Biochemist: An aspartate at the end of a helix marks this site on our target, a bacterial B12-binding domain-containing protein. The binder is an antibody Fv, numbered sequentially along each chain.

Target: MPERRWRHRKERIMALNKFGFIFTGEGLDPCSDRAVIEKGQFSAIIIGMSNPDGVEKIAQELVQDGVQLIELCGGFGPLWTSRVINAIKNQIPVGSVGYGPESINMMAELFPAT

Starting antibody: VH: QVQLQESGPGLVKPSETLSLTCTVSGFLVGNNVWHWVRQAPGKGLEWLGVIKINLSTNYNTPFTSRLTISVDTSKNQFSLKLSSVTAADTAVYYCARLAMSGKQHWGQGTLVTVSS VL: EIVLTQSPDFQSVTPKEKVTITCRASQSIGHDLHWYQQKPDQSPKLLIKHAKTLVSGIPSRFSGSGSGTDFTLTINSLEAEDAATYYCQQNDNFLTTFGQGTKLEIK

Predicted complex (target, then binder):
């Protein structure tokens, strides 16, 4: 790496200290089913929803609140991840949980008729 | 403990530029979304604008031609400049962190009077 | 631009009574409506977020309701310290607006 690029980094400015995690669960309401973990400058906002419908609005709200990273539970998948990215105009990174082949049989038992 | 404190001249002449600085302690200015809000005497709250983490800004429509919000990471400050002021710009000016995911932080407010 | 219109502009109320303040948005804002209290010479204080979620430390006599375009702040047994001006606020795509305010006085 050239030394000049190393010297131009914005210390602390670009460090992750606020992120959101969105998951699905039966009967959850994203207006009230939220938790916040805060320590010093770090915070994590956890939001439950009953299904992925409406996640775009939730993601837009998180961006407006200064969230730097959105993570989605495995129930969203790549199609919903793409919709979230588009809704926030790719302003911050968005990722979703995926499972490797070692978990497939256990996932089938948790979600029969998947 | 997080604190925001406005500073700047309390008196500005008409047609000049109103300039205020918000000094932030307890948070890094570059890791947050910052707002300016004002309140004319006896009137309601008026949102002026926001500066985002990526340093882009959004301004309330009446102010788009006169308002500049900026950040100085070396001093941990963000600033307001409002050009071509008139008596209608006399107000208490607040800097604020208006997050809904945690505690909000407001400065104490500073009165700026526009008068000859 | 989203305009928030509060009603009433002013209300004089006896302690222990129930007070209702409304906020109407010019277009649907879902649940993204927040309520503030401001006392003279003080900064605004957030009371209710996301239409109905009471902020930690705010007395339970305060509650909020509504969605879409019509929202209500309720104080269920007014205390003398509740004399203040109340504002609704919304935030949409980094554009924030406040209602014009409702001034609440104690008789």
């Amino acid at each position: 790496m050239p030394e000049r690029r190393w010297r131009h980094r914005k210390e602390r400015i670009m460090a992750l200290n606020k992120f959101g995690f969105i998951f699905t669960g039966e009967g959850l309401d994203p207006c009230s089913d939220r938790a916040v973990i805060e320590k010093g400058q770090f915070s994590a906002i956890i939001i439950g929803m009953s299904n992925p419908d409406g996640v775009e609005k939730i993601a837009q709200e998180l961006v407006q609140d200064g969230v730097q990273l959105i993570e989605l539970c495995g129930g969203f998948g790549p199609l919903w991840t793409s919709r979230v990215i588009n809704a926030i105009k790719n302003q911050i990174p968005v990722g979703s949980v995926g499972y490797g082949p070692e978990s497939i049989n256990m996932m089938a038992e948790l979600f029969p008729a998947t | 403990q997080v604190q925001l404190q406005e500073s700047g001249p309390g008196l500005v002449k008409p047609s000049e530029t109103l300039s205020l600085t918000c000094t932030v302690s307890g948070f890094l200015v570059g890791n947050n979304v910052w707002h300016w809000v004002r309140q004319a005497p006896g009137k309601g709250l008026e949102w002026l604008g926001v500066i985002k983490i990526n340093l882009s800004t959004n301004y309330n429509t009446p102010f788009t031609s006169r308002l500049t919000i900026s950040v100085d990471t070396s001093k941990n400050q963000f600033s307001l400049k409002l050009s071509s002021v008139t008596a209608a710009d006399t107000a208490v000016y607040y800097c604020a962190r208006l997050a809904m995911s945690g505690k909000q932080h407001w400065g104490q407010g500073t009165l700026v009077t526009v008068s000859s | 631009e989203i305009v928030l219109t509060q009603s009433p502009d002013f209300q004089s109320v006896t302690p222990k009574e129930k007070v209702t303040i409304t906020c109407r948005a010019s277009q649907s804002i879902g649940h993204d409506l927040h309520w503030y209290q401001q006392k003279p010479d003080q900064s605004p204080k957030l009371l209710i977020k996301h239409a109905k979620t009471l902020v930690s430390g705010i007395p339970s006599r305060f509650s909020g309701s509504g969605s879409g375009t019509d929202f209500t702040l309720t104080i269920n047994s007014l205390e003398a310290e509740d004399a203040a001006t109340y504002y609704c606020q919304q935030n949409d795509n980094f554009l924030t607006t406040f209602g014009q305010g409702t001034k609440l006085e104690i008789k």

How does the antibody meet that aspartate?

Structural biologist: Every structure and outcome here is a computed prediction, with nothing measured. The aspartate, target D65, is hydrogen-bonded to heavy-chain M100 and S101 in CDR-H3. We compare each mutant with the template, meaning the best design so far.

Biochemist: What does light-chain T53->V do in CDR-L2?

Structural biologist: Predicted binding is improved. Threonine hydrogen-bonds to the backbone of target C31, whereas the similarly shaped but nonpolar valine rests against target S32. Light-chain H50 also loses its packing against target E61. The hydroxyl's bond may not repay the cost of shedding water. This mutant becomes the template.

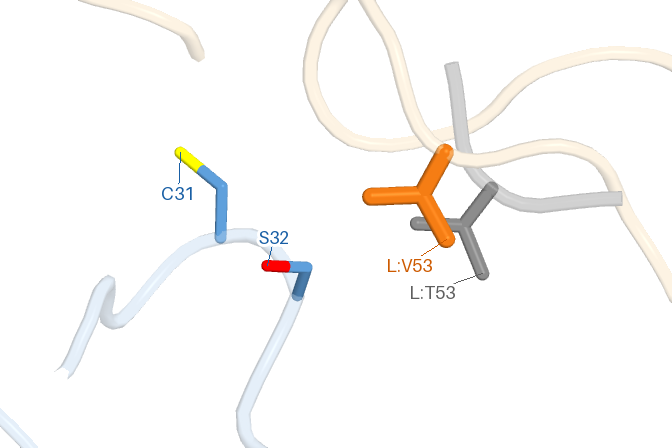
Light-chain T53->V beside target C31 and S32, with the old side chain gray, the new one orange and target residues blue. Dashes in these pictures mark polar contacts in a single prediction; a bond that most other predictions lack is treated as absent in the text.

Biochemist: And heavy-chain K52->F, in CDR-H2?

Structural biologist: Predicted affinity rises. Lysine has no lasting contact, while phenylalanine lies against target V63 and Q64, probably covering that helical surface better than a flexible, charged side chain can. Heavy-chain V33 and A99 gain contact with target Q64 and D65, respectively, and light-chain H50 again touches target E61, although CDR-H1 loses contacts with target N17 and Q41. The template takes on this substitution.

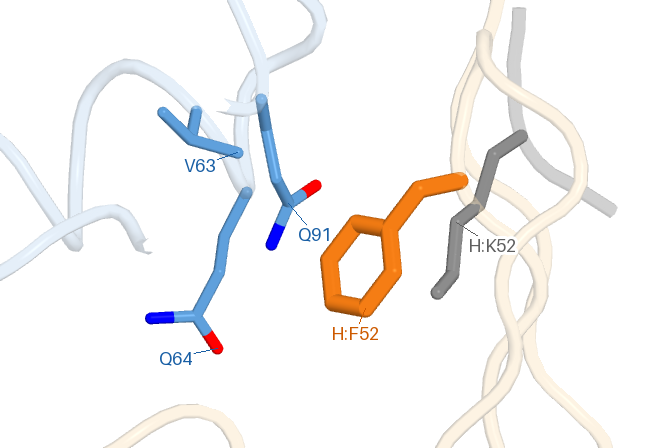
Heavy-chain K52->F with target V63, Q64 and Q91.

Biochemist: How does heavy-chain L98->I fare in CDR-H3?

Structural biologist: Predicted binding is essentially unchanged, so leucine stays. It only grazes target D65, and its isomer only grazes Q64 and D65. Heavy-chain N31 gains contact with target I13, while heavy-chain S101 loses its hydrogen bond to target K18.

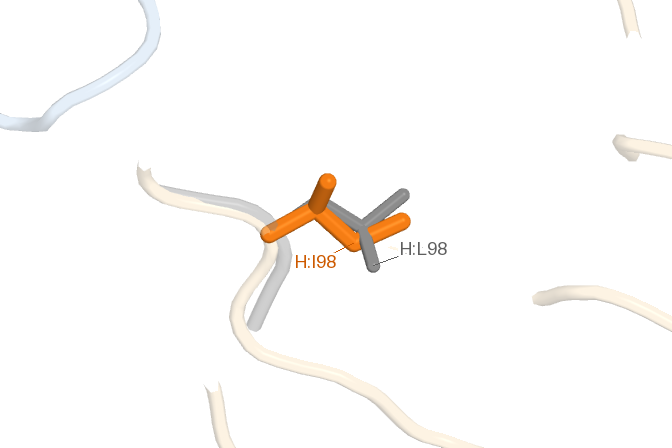
Heavy-chain L98->I, with no target residue near enough to draw.

Biochemist: What about heavy-chain S101->Y, in the same loop?

Structural biologist: That mutant is expected to be a weaker binder. Serine hydrogen-bonds to target K18 and D65 and touches I45. Tyrosine keeps the backbone bond to D65, reaches target R34, I47 and L62, and bonds to E61, but loses the side-chain bond to D65. Wider contact apparently cannot replace a small, well-placed hydroxyl, and the template keeps serine.

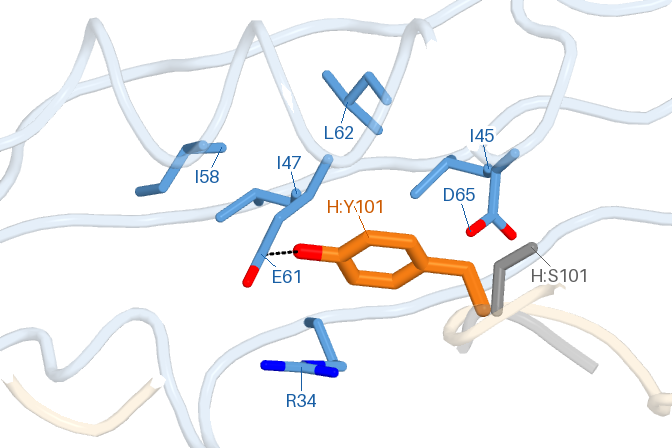
Heavy-chain S101->Y among target R34, I45, I47, E61, L62 and D65.

Biochemist: What happens with heavy-chain V33->L, in CDR-H1?

Structural biologist: Predicted affinity falls sharply, so valine remains. It sits against target Q64, and leucine reaches V63 as well. However, heavy-chain F52 trades target Q64 for Q91, and heavy-chain S101 loses touch with target I45. I infer that the longer side chain crowds a snug spot and displaces its neighbours.

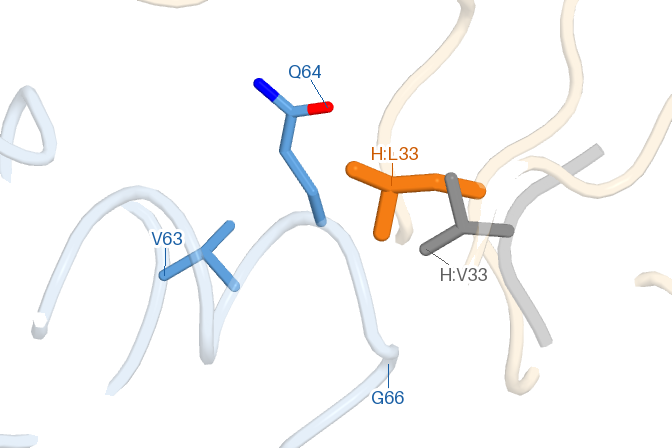
Heavy-chain V33->L near target V63, Q64 and G66.

Biochemist: How about heavy-chain S101->K?

Structural biologist: Predicted binding is reduced. Lysine retains the contact with target I45 and the backbone bond to D65, and adds a hydrogen bond to S43. Heavy-chain N31 and N32 also gain bonds to target K18. Yet serine's side-chain bond to D65 disappears, as with tyrosine, and an opposite charge near the aspartate seems no substitute. Serine stays.

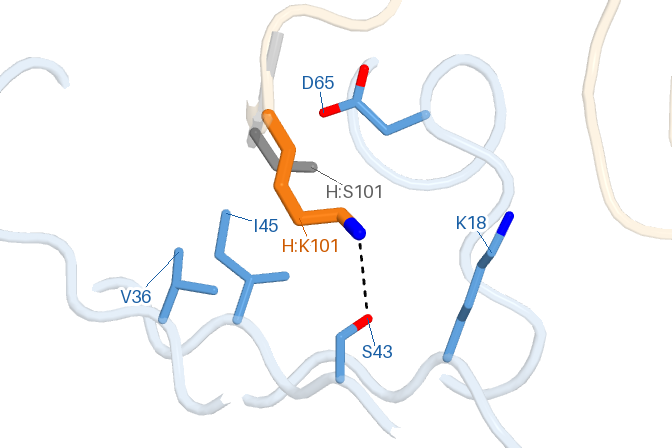
Heavy-chain S101->K with target K18, S43, I45 and D65.

Biochemist: And heavy-chain R97->W, at the base of CDR-H3?

Structural biologist: Predicted affinity holds about level. Arginine puts a positive charge near the positive target K18, while tryptophan merely brushes K18 and D65. Any relief from repulsion may be offset as heavy-chain F52 loses target Q64 and heavy-chain A99 loses target D65. The template keeps arginine.

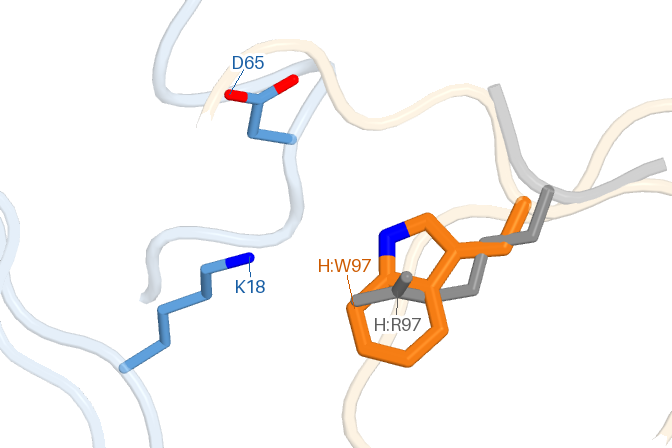
Heavy-chain R97->W near target K18 and D65.

Biochemist: What comes of light-chain N93->L, in CDR-L3?

Structural biologist: A weaker binder is expected, and we leave it aside. In the template, asparagine hydrogen-bonds to target Q60 through both backbone and side chain. Leucine has no polar side-chain group and scarcely reaches Q60, so the lost bonds are the likely cause.

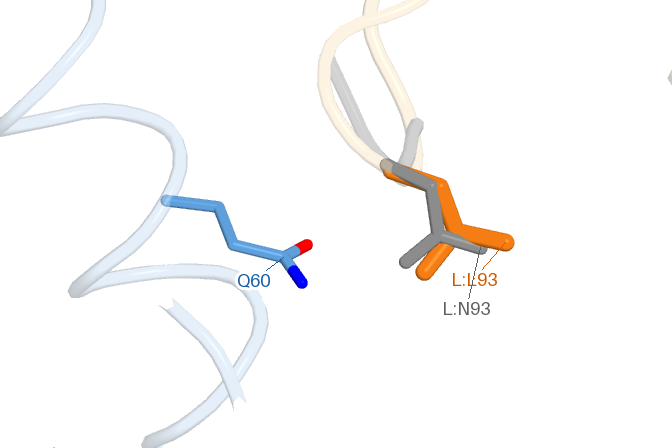
Light-chain N93->L beside target Q60.

Biochemist: And light-chain N93->D?

Structural biologist: Predicted binding is about the same. Aspartate has nearly asparagine's shape and preserves the bonds to target Q60. Taken with leucine, this suggests that hydrogen bonding matters more here than charge. Asparagine remains in the template.

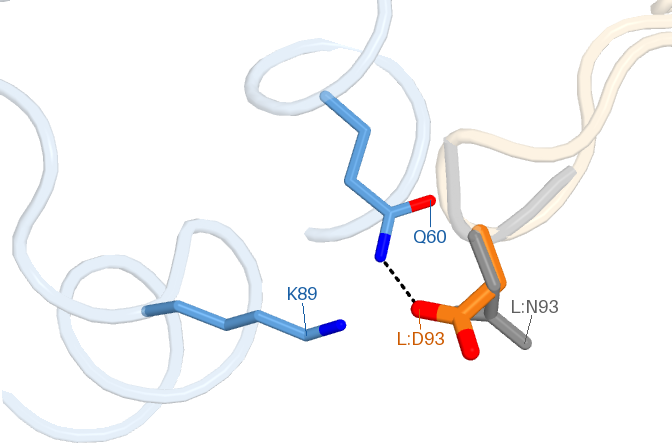
Light-chain N93->D with target Q60 and K89.

Biochemist: What does heavy-chain G102->L do in CDR-H3?

Structural biologist: It is expected to give a stronger binder. Glycine makes no persistent contact, whereas leucine settles against K18 and I45 on the target's strands. Heavy-chain N31 and N32 now hydrogen-bond to K18 in place of heavy-chain S101, and heavy-chain M100 meets target E61. Leucine plausibly fills an empty space beside the isoleucine and the lysine's hydrocarbon stem. This is the new template.

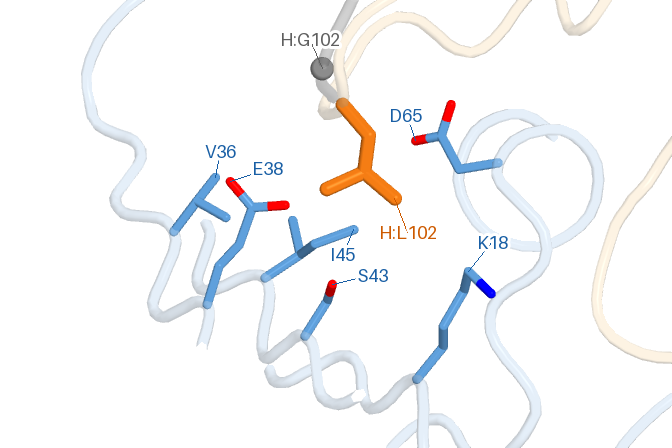
Heavy-chain G102->L among target K18, V36, E38, S43, I45 and D65.

Biochemist: On that template, how does heavy-chain S101->M fare?

Structural biologist: Predicted affinity falls. Serine now hydrogen-bonds to target R34, E61 and D65. Methionine touches those residues, along with target I45 and I47, but of the hydrogen bonds only the backbone one to D65 survives. Like tyrosine and lysine, it points to a polar niche that suits a small hydroxyl. We retain serine.

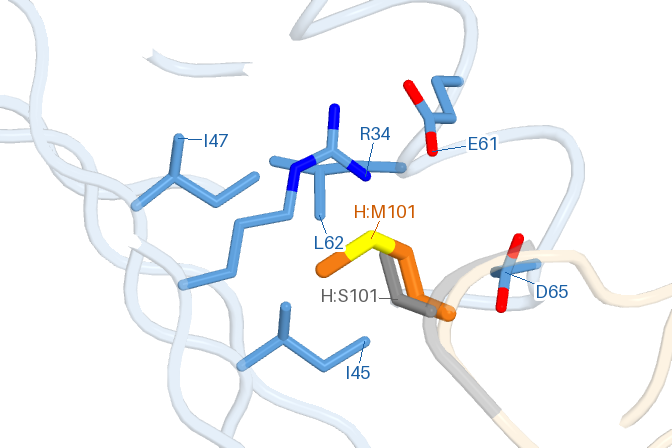
Heavy-chain S101->M with target R34, I45, I47, E61 and D65.

Biochemist: What about heavy-chain L102->F?

Structural biologist: Predicted binding is effectively unchanged. The ring keeps leucine's contacts with target K18 and I45 and extends to V36, E38 and S43. Meanwhile, heavy-chain S101 loses its bonds to target R34 and E61, and heavy-chain M100 parts from E61. Gains and losses may cancel, and leucine stays.

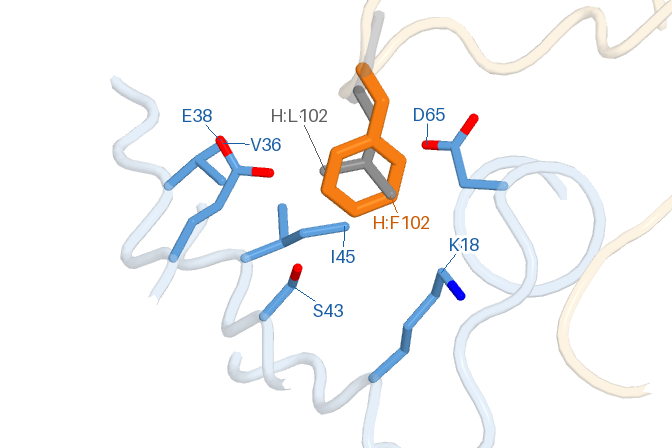
Heavy-chain L102->F among target K18, V36, E38, S43 and I45.

Biochemist: And heavy-chain I53->S, in CDR-H2?

Structural biologist: Predicted affinity hardly moves. Isoleucine leans on target G66, in a loop, while serine finds no stable partner. Light-chain N91 stops packing against target Q64, and light-chain D32 no longer sits near the like-charged target E61. The G66 contact looks dispensable, though the template keeps isoleucine.

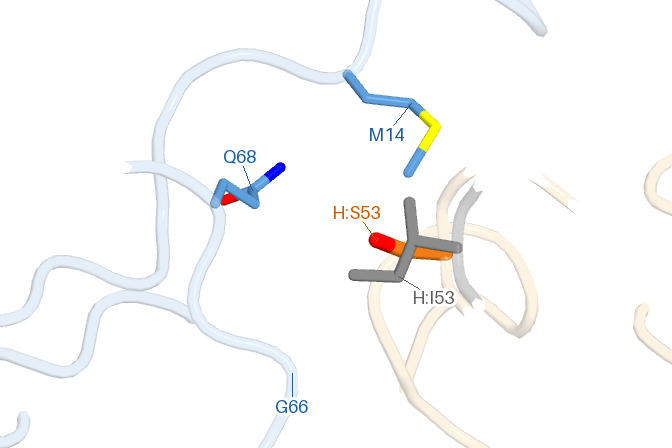
Heavy-chain I53->S near target M14, G66 and Q68.

Biochemist: What happens with light-chain D92->G, in CDR-L3?

Structural biologist: The mutant is expected to bind about equally well. Aspartate forms a salt bridge with target K57, which glycine gives up, and light-chain N91 loses its packing against target Q64. Salt bridges often contribute little when water competes for the charges, which may apply here. The template is unaltered.

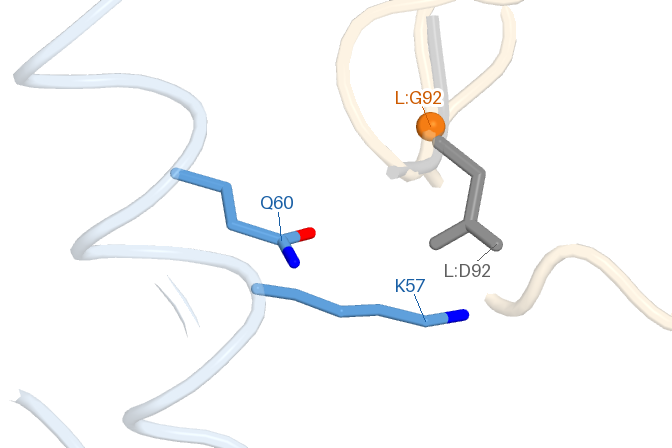
Light-chain D92->G with target K57 and Q60.

Biochemist: How about heavy-chain M100->T, in CDR-H3?

Structural biologist: Predicted binding stays much the same. Methionine rests against target E61, while threonine hydrogen-bonds to it, and heavy-chain L102 gains contact with target S43. Both versions keep the backbone bond to target D65, which may matter more than the side chain. Methionine remains.

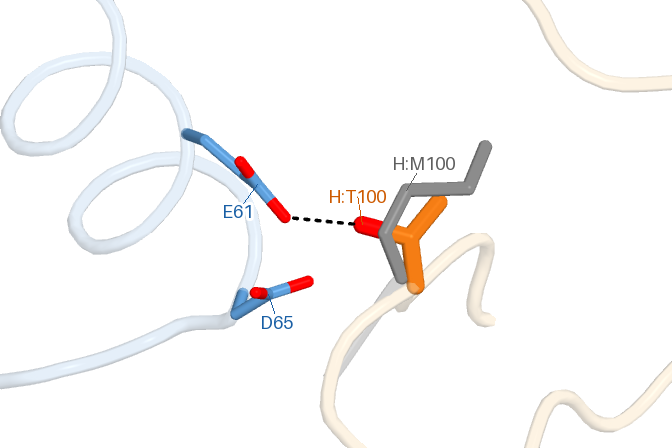
Heavy-chain M100->T beside target E61 and D65.

Biochemist: And light-chain D92->E?

Structural biologist: There is no clear change in predicted affinity. Glutamate is longer but keeps aspartate's contact and salt bridge with target K57. Since glycine does about as well, the position seems permissive. We keep aspartate.

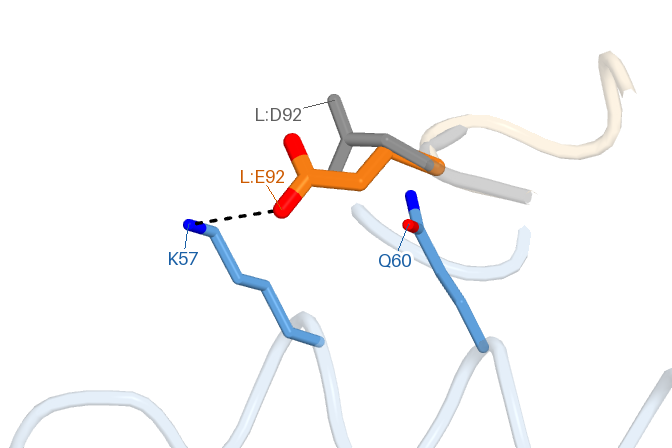
Light-chain D92->E near target K57 and Q60.

Biochemist: Which design comes out best overall?

Structural biologist: The one with light-chain T53->V + heavy-chain K52->F + heavy-chain G102->L. It is expected to be a much stronger binder than the starting antibody, and its interface is predicted with confidence.

Its sequence is: VH: QVQLQESGPGLVKPSETLSLTCTVSGFLVGNNVWHWVRQAPGKGLEWLGVIFINLSTNYNTPFTSRLTISVDTSKNQFSLKLSSVTAADTAVYYCARLAMSLKQHWGQGTLVTVSS VL: EIVLTQSPDFQSVTPKEKVTITCRASQSIGHDLHWYQQKPDQSPKLLIKHAKVLVSGIPSRFSGSGSGTDFTLTINSLEAEDAATYYCQQNDNFLTTFGQGTKLEIK

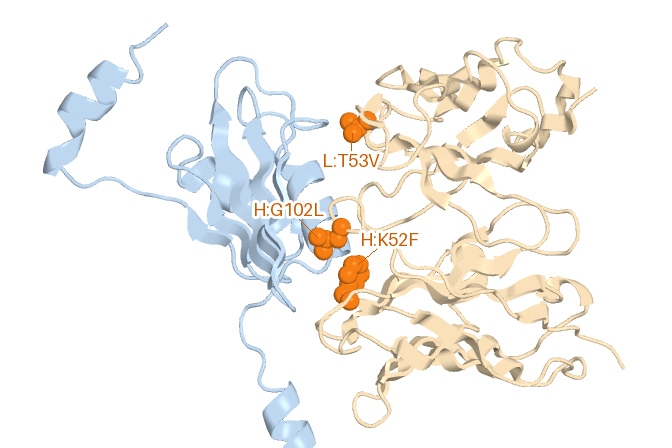
The whole final complex, with the target pale blue, the antibody pale orange and the side chains that differ from the start as orange spheres.

Biochemist: So what does this target want from a binder?

Structural biologist: The predictions favor a polar centre flanked by nonpolar packing. At the centre, heavy-chain S101 offers a small hydroxyl to target R34, E61 and D65, while the CDR-H3 backbone also holds D65. Light-chain position 93 does best with a hydrogen-bonding partner for target Q60, either asparagine or aspartate. Around these, the favored residues are heavy-chain F52 against target V63 and Q64, a compact heavy-chain V33 beside it, leucine or phenylalanine at heavy-chain 102 over target K18 and I45, and light-chain V53 against target C31 and S32.

Heavy-chain positions 53, 97, 98 and 100 and light-chain 92 tolerate the substitutions tried, without predicted gain. The predictions argue against larger side chains at heavy-chain 101, a nonpolar leucine at light-chain 93 and, most strongly, lengthening heavy-chain V33 to leucine.